# An antibody Fv against actin-related protein 2/3 complex subunit 5A

The surface covered by this Fv lies on actin-related protein 2/3 complex subunit 5A from flowering plants. It is mostly helical, with a short connecting loop, and mixes acidic side chains with leucines, a tyrosine and a histidine.

Target sequence: MAEFVEADNAEAIIARIETKSRKIESLLKQYKHVEALKTALEGSPPKTRDERCKSANWIVVHRALMAIKDIDGMLNALDVEYYDILMKYLYRGLSTGDRPTCDQCLKIHEKLTERAGLGCILRCLTDTINTV

Starting Fv: VH: DVQLQESGPSLVKPSQTLSLTCSVTGDSVSEKAWSWIRKFPGNRLEYMGFVGAGGGTSYNPSLKSRISITRDTSKNQYYLDLNSVTTEDTATYYCANGTLKYWGQGTLVTVSA VL: DIVLTQSPATLSVTPGNSVSLSCRASQSIIPLLHWYQQKSHESPRLLIKYASRSMSGIPSRFSGSGSGTDFTLSINSVETEDFGMYFCQQMLRHPYTFGGGTKLEIK

Folding the sequences together gives this model.
């Protein structure tokens, strides 16, 4: 198994996620929903195996995902390399079983599948290193 | 409102390349994903692959280097090339959109000497 | 590859009766499963997306349920126009795969 080297300790990673979370809350209060999601996806997933960091980042991404009303506009605004990251978080959301979360994730999944860019190719493969 | 129509030869000899065209109306080939699926005798469906936004492709690993899916956005068409066919490639070939909601009518291609 | 096993392979039914078709996945596919109908000499028709969401124009007698590995397509009060093949399909990961189908036929 390949060795995974973490760049920072969990406390440093959580602090950066908390800073990102405050920026996202500010953007959501300004009704800048697409910008909030872009901010959530930047630097995601955190480069760690620590589940506290992954769960903290999921909470931040989830908040931004649930705020999206214009899915086509959001996908137009995201660079294609973020589609793979987005799809990973959609699968995490679908795995929660929470009905409002699943409903939103399925709406986004359908629109993303309709576009099926390069990011979707990577998501069809197992990625044991960059898990969300 | 989206319509897809397959065209191409109905008979191909073994070892040749099977080439099909899908003509799309009611939507643009350039900004979305477009798929090929085939149905073998005996009702087994196989997803072959797609060409997506930006021209990227994804292929079923069972077809590996034999398959190529390309597009011509100026004609609003996309294409299937399947190299080195055998009688096992005899099937009805369908084009469809990325979500497999809209399908062409299908074209039977027989591979026979 | 994710294997989808459909049962039964053939289902004979008298019009007016209700039936259930099974699709079982070799691993969890969450609700990323679609159901298709294909009648003789026609292309596949998407009936139910994401396990339970009916497509526009599909009669209300069709419904889908399930998540994870076990999925069911239900047809209440089967009509003569419903006879044909039914396929399930997963869209969790490449290669996307279809089940082997259930043939619904008149008894």
């Amino acid at each position: 198994m390949a060795e995974f080297v973490e760049a920072d300790n969990a406390e440093a990673i959580i602090a950066r996620i908390e800073t990102k979370s405050r920026k996202i809350e500010s953007l959501l209060k300004q009704y800048k929903h697409v910008e909030a999601l872009k901010t959530a996806l930047e630097g995601s997933p955190p480069k760690t195996r620590d589940e506290r960091c992954k769960s903290a980042n999921w909470i931040v991404v989830h908040r931004a995902l649930m705020a999206i009303k214009d899915i086509d506009g959001m996908l137009n605004a995201l660079d294609v390399e973020y589609y793979d990251i987005l799809m990973k978080y959609l699968y995490r959301g679908l795995s929660t079983g929470d009905r409002p979360t699943c409903d939103q994730c399925l709406k986004i999944h359908e629109k993303l599948t309709e576009r099926a860019g390069l990011g979707c190719i990577l998501r069809c493969l197992t990625d044991t290193i960059n898990t969300v | 409102d989206v319509q897809l129509q397959e065209s191409g030869p109905s008979l191909v000899k073994p070892s040749q390349t099977l080439s099909l065209t899908c003509s799309v109306t009611g939507d643009s080939v350039s900004e979305k994903a477009w798929s090929w699926i085939r149905k073998f005798p005996g009702n087994r469906l196989e997803y072959m692959g797609f060409v997506g936004a930006g021209g990227g492709t994804s292929y079923n690993p069972s077809l590996k280097s034999r398959i190529s899916i390309t597009r011509d956005t100026s004609k609003n068409q996309y294409y299937l090339d399947l190299n080195s066919v055998t009688t096992e490639d005899t099937a009805t070939y369908y084009c469809a959109n990325g979500t497999l909601k809209y399908w062409g009518q299908g074209t039977l291609v027989t591979v026979s000497a | 590859d994710i294997v989808l096993t459909q049962s039964p392979a053939t289902l004979s039914v008298t019009p007016g009766n209700s039936v259930s078709l099974s699709c079982r996945a070799s691993q969890s596919i969450i609700p990323l499963l679609h159901w298709y109908q294909q009648k003789s000499h026609e292309s596949p028709r998407l009936l139910i997306k994401y396990a339970s969401r009916s497509m526009s124009g599909i009669p209300s007698r069709f419904s889908g349920s399930g998540s994870g590995t076990d999925f069911t397509l239900s047809i209440n009060s089967v009509e003569t126009e419903d006879f044909g093949m039914y396929f399930c399909q997963q869209m969790l990961r490449h290669p996307y795969t279809f089940g082997g189908g259930t043939k619904l036929e008149i008894k």

Residues are numbered sequentially along each chain rather than by an antibody convention, and binder residues are labelled VH or VL. At the start, VH covers target Thr113 to Ala116, while VL lies mainly over target Tyr91, Leu94 and the helical face from Asp103 to Thr113. Each variant is made from the running best, initially the starting Fv. All structures and outcomes are computed from models of the interface, and none is measured.

## VH G52Y + VL Y50F + VL R53K

This variant is predicted to bind far worse, and no reliable pose emerges. In the running best, VL Tyr50 hydrogen-bonds to target His109 and the Glu110 backbone, which a phenylalanine side chain cannot do. Lysine keeps the charge of VL Arg53 but may reach target Asp103 less well, and tyrosine may be crowded where VH Gly52 grazes target Arg115 and Ala116. Any of these could contribute.

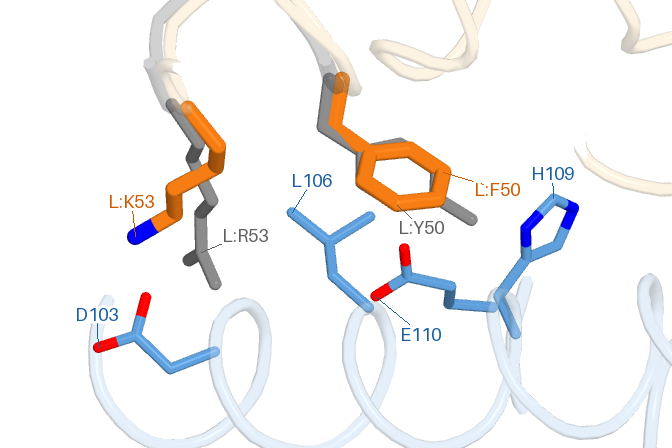
VL Y50F and VL R53K overlaid on the earlier pose, with old side chains gray, new ones orange, and target Asp103, Leu106, His109 and Glu110 blue. Dashes in these pictures mark polar contacts in a single prediction; a bond that most other predictions lack is treated as absent in the text.

## VH A53R + VL Y50W

The calculation strongly disfavors this pair. VH Ala53 makes a backbone hydrogen bond with target Arg115, so arginine there could bring like charges together. Tryptophan keeps an aromatic face at VL 50, but is larger and lacks the tyrosine hydroxyl. Without a dependable model of the variant complex, both explanations remain inferences.

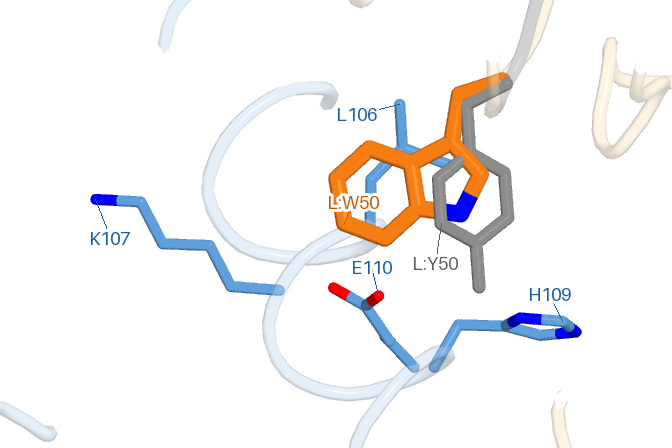
VL Y50W overlaid on the earlier pose, beside target Leu106, Lys107, His109 and Glu110.

## VH T99H + VL Y50N

Predicted binding is worse with these edits, and the Fv adopts a different pose. VH Thr99 originally rests against target Thr113 and Glu114, and VL Tyr50 against target Leu106, His109 and Glu110. In the variant, VH His99 meets target Glu51 and VL Asn50 meets target Ile59, suggesting that the pair no longer supports the original placement.

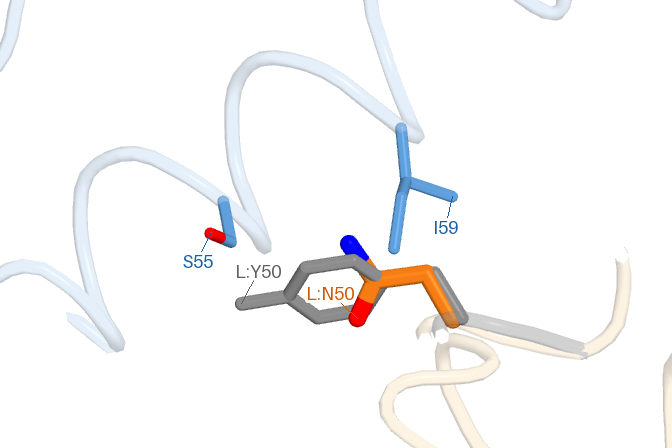
VL Y50N near target Ser55 and Ile59, with the old binder laid onto the new pose.

## VH G52L + VL R93Q

This combination is heavily disfavored by the calculation, which cannot place the Fv with confidence. Both original residues make only glancing contact, VH Gly52 with target Arg115 and Ala116, and VL Arg93 with target Cys124. A glycine can matter by leaving room, and leucine may obstruct that close approach, although the edit is not tested alone.

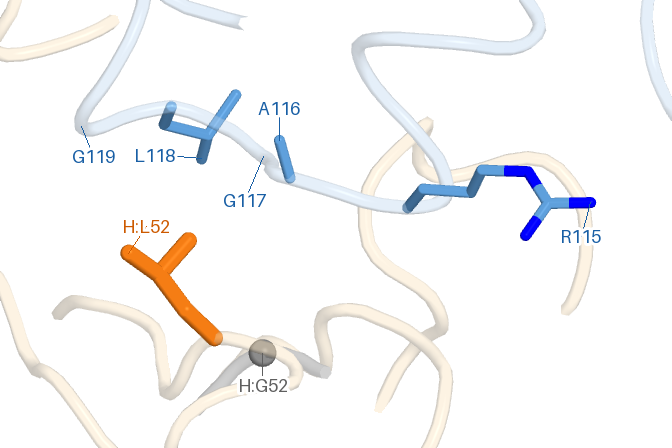
VH G52L beside the target segment from Arg115 to Gly119.

## VL I30N + VL Y50F

Much worse binding is predicted here, with no trustworthy pose. VL Ile30 makes a hydrophobic contact with target Leu94, for which polar asparagine is probably a poor substitute. VL Y50F again removes the hydroxyl facing target His109 and Glu110, so two parts of the light-chain interface may suffer together.

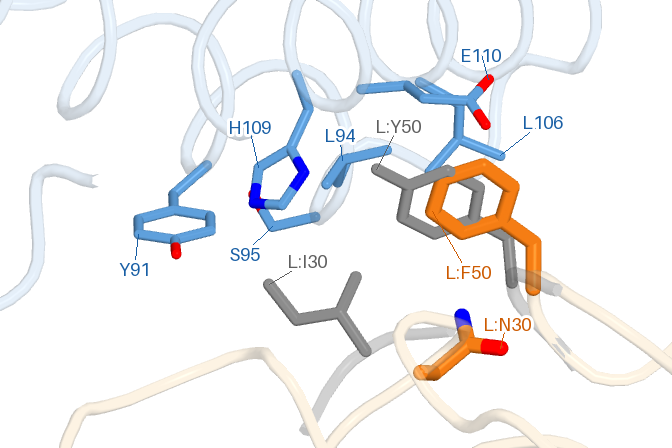
VL I30N and VL Y50F with target Tyr91, Leu94, Ser95, Leu106, His109 and Glu110.

## VH G98D + VL R93Q

The variant is predicted to bind far worse, and its placement is uncertain. VH Gly98 just reaches target Thr113, where aspartate would add bulk and a charge that may be costly to bury. VL Arg93 only brushes target Cys124, so its contacts offer little explanation.

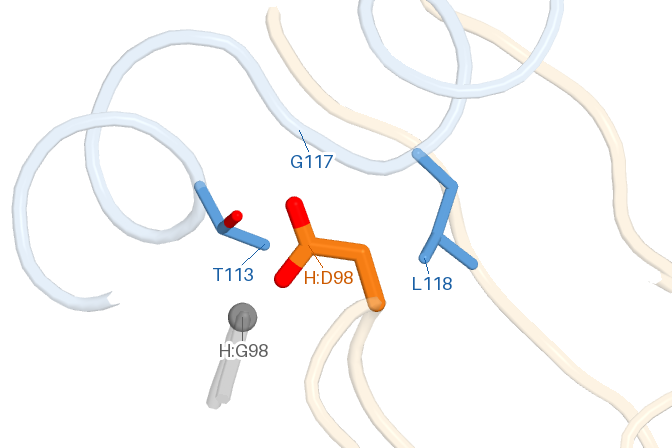
VH G98D near target Thr113, Gly117 and Leu118.

## VH T57V + VL Y50L

These edits are strongly disfavored by the calculation and yield no convincing pose. VH Thr57 has no persistent target contact, whereas VL Tyr50 both lies against and hydrogen-bonds to the target helix. Leucine offers neither ring nor hydroxyl, making it the likelier cause.

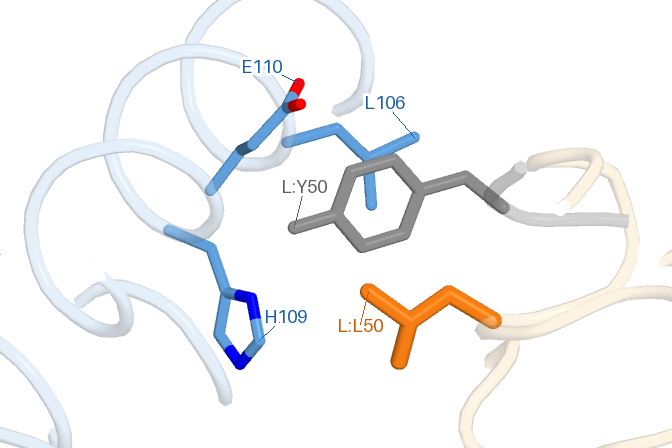
VL Y50L with target Leu106, His109 and Glu110.

## VH A33E + VL Y50V

Predicted binding is far worse, and no clear pose is found. VH Ala33 touches target Ala116 and shares a backbone hydrogen bond with target Glu114, so glutamate may be both cramped and repelled. Valine at VL 50 probably cannot span the surface that tyrosine covers, and its side chain forms no hydrogen bonds.

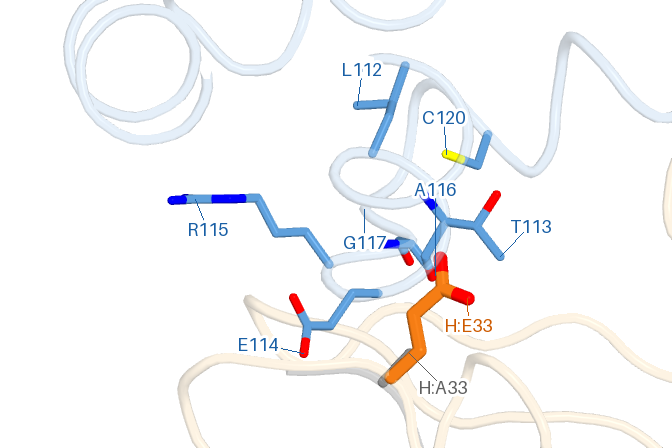
VH A33E overlaid on the earlier pose, with target Leu112 through Gly117 and Cys120.

## VL L92M + VL R93Q + VL H94Q

This variant is predicted to bind better and becomes the running best, with all three edits carried forward. VL Met92 still lies against target Tyr91, though without the backbone hydrogen bond made by VL Leu92. VL Gln93 and Gln94 have no stable contacts, whereas their predecessors reach target Cys124.

The gains appear elsewhere as the pose shifts. VH Tyr47 meets target Leu118 and VH Phe50 meets target Gly117 and Leu118, while VL Leu32 loses target His109. The altered CDR-L3 may let VH settle onto the target loop, but no single edit can be credited.

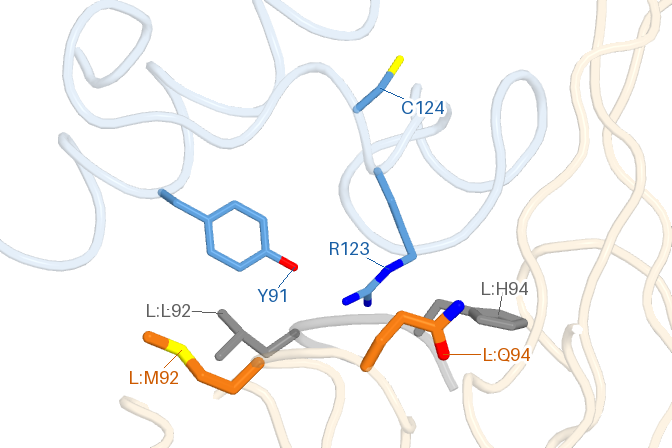
VL L92M and VL H94Q with target Tyr91, Arg123 and Cys124.

## VH G98D + VH T99D + VL M91D

The calculation disfavors these aspartates by a wide margin and gives no reliable pose. In the running best, VH Gly98 skims target Thr113 and Leu118, and VH Thr99 touches target Thr113 and Glu114. VL Met91 contacts target Leu118 and hydrogen-bonds through its backbone to target Tyr91. Added negative charges probably suit neither the leucine nor the acidic helix.

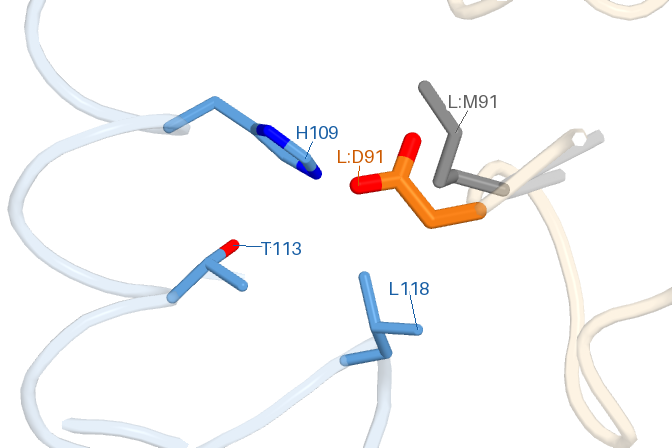
VL M91D overlaid on the earlier pose, near target His109, Thr113 and Leu118.

## VL Y50F + VL M91P

This pair is predicted to bind worse. VL Phe50 stays against target Leu106 and Glu110 but loses the hydrogen bonds to His109 and the Glu110 backbone. The hydroxyl therefore seems useful, though a pose can form without it.

VL Pro91 only grazes target Tyr91, His109 and Leu118, giving up the methionine's packing and backbone hydrogen bond. VH Tyr47 also leaves target Leu118. VL Leu32 regains target His109 and VL Met92 gains a backbone hydrogen bond to target Tyr91, apparently too little to compensate.

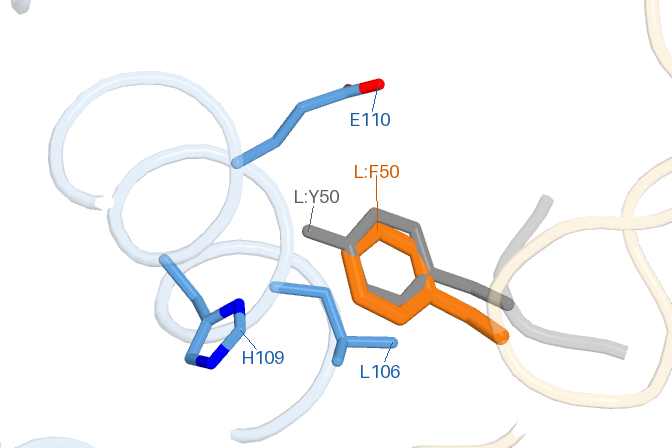
VL Y50F beside target Leu106, His109 and Glu110.

## VL L32M + VL Y96W

The calculation strongly disfavors this variant and leaves its pose unresolved. VL Leu32 sits against target Tyr91 and Leu94, where flexible methionine may fit less well. VL Tyr96 touches target Leu118 and hydrogen-bonds to the backbone of Leu118 and Gly119. Tryptophan may be too bulky so close to that loop.

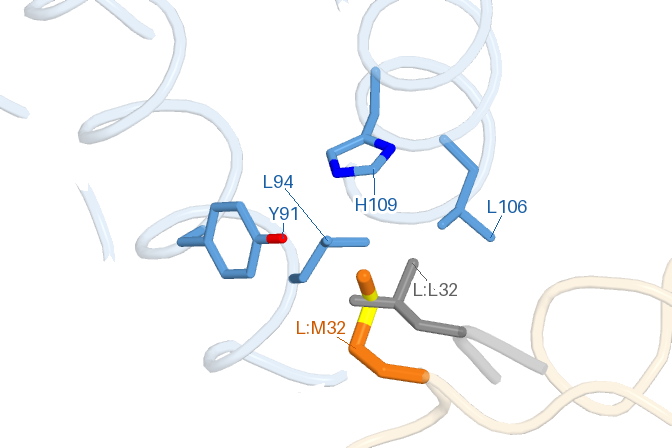
VL L32M among target Tyr91, Leu94, Leu106 and His109.

## VH K32G + VH A53N + VH T99N

Far worse binding is predicted, without a dependable pose. Glycine removes the salt bridge from VH Lys32 to target Glu114. The asparagines may also disturb the backbone hydrogen bond from VH Ala53 to target Arg115 and the fit of VH Thr99 against target Thr113 and Glu114. Their separate effects are unknown.

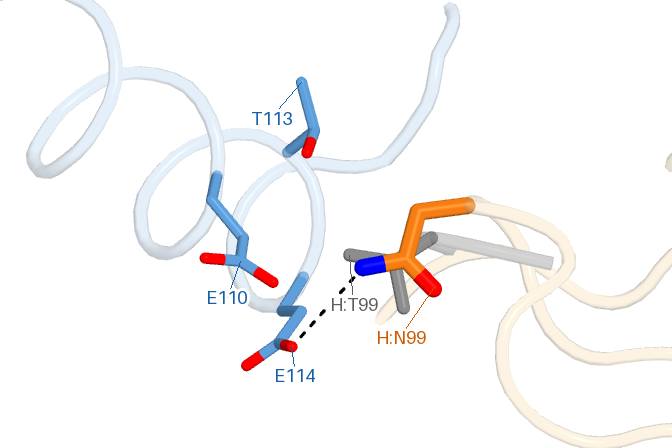
VH T99N near target Glu110, Thr113 and Glu114.

## VH S58Y + VL Y96L

This pair is favored by the calculation, and both edits enter the running best. VH Ser58 has no lasting contact, whereas the larger tyrosine reaches target Cys120. VL Leu96 gives up the tyrosine's hydrogen bonds to the target loop and only brushes Leu118.

Elsewhere, VL Leu32 regains target His109, and VL Met91 gains a backbone hydrogen bond to that histidine and contact with target Thr113. VH Tyr47 loses target Leu118, but VH Asp27 is no longer close to the like charge of target Glu114. New packing and reduced repulsion plausibly outweigh the losses, with either edit or both responsible.

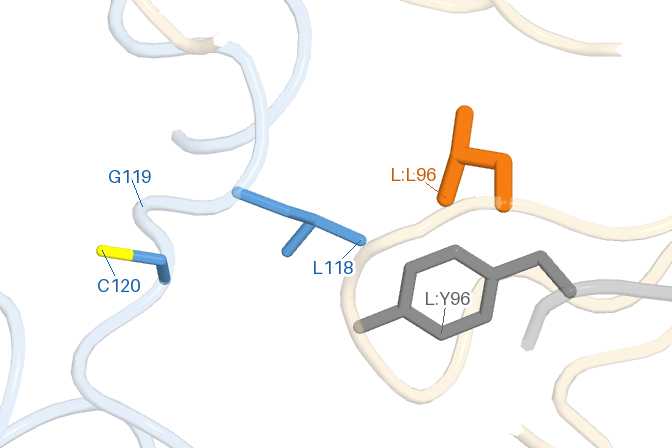
VL Y96L beside target Leu118, Gly119 and Cys120.

## The resulting Fv

The overall best design carries VH S58Y + VL L92M + VL R93Q + VL H94Q + VL Y96L. It is predicted to bind far better than the starting Fv, with a confidently modelled interface. In this model, VL Gln93 touches target Leu122, and VL Gln94 hydrogen-bonds to the backbone of target Gly117 and Leu118.

Final Fv: VH: DVQLQESGPSLVKPSQTLSLTCSVTGDSVSEKAWSWIRKFPGNRLEYMGFVGAGGGTYYNPSLKSRISITRDTSKNQYYLDLNSVTTEDTATYYCANGTLKYWGQGTLVTVSA VL: DIVLTQSPATLSVTPGNSVSLSCRASQSIIPLLHWYQQKSHESPRLLIKYASRSMSGIPSRFSGSGSGTDFTLSINSVETEDFGMYFCQQMMQQPLTFGGGTKLEIK

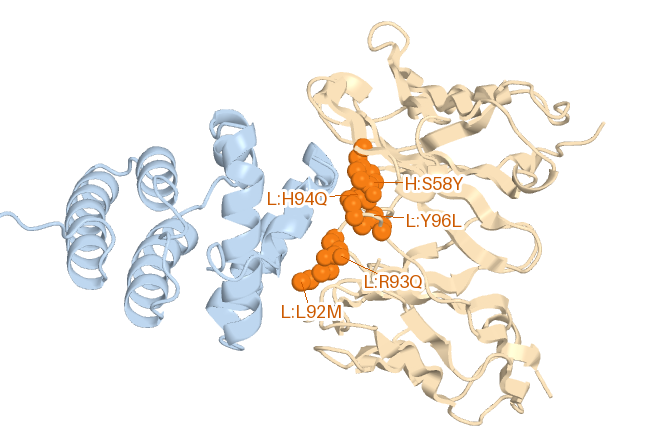
The whole final complex, with the target pale blue, the binder pale orange and side chains that differ from the start as orange spheres.

## What the target wants from a binder

Along the target helix, the predictions favor tyrosine at VL 50 against Leu106, His109 and Glu110, flanked by positive side chains. VL Arg53, VL Lys49 and VH Lys32 pair with target Asp103, Glu110 and Glu114, respectively. Hydrophobic residues at VL 30, 32 and 92 cover target Tyr91 and Leu94. Around the target loop, the favored arrangement has aromatics at VH 50 and 58, methionine at VL 91, glutamine at VL 94 and leucine at VL 96.

The predictions also favor keeping VH 33, 52, 53, 98 and 99 small where they approach the target. They disfavor variants that enlarge these positions, replace VL Tyr50 or add acidic side chains near the acidic helix. Because every variant combines edits, each preference at a single position remains an inference.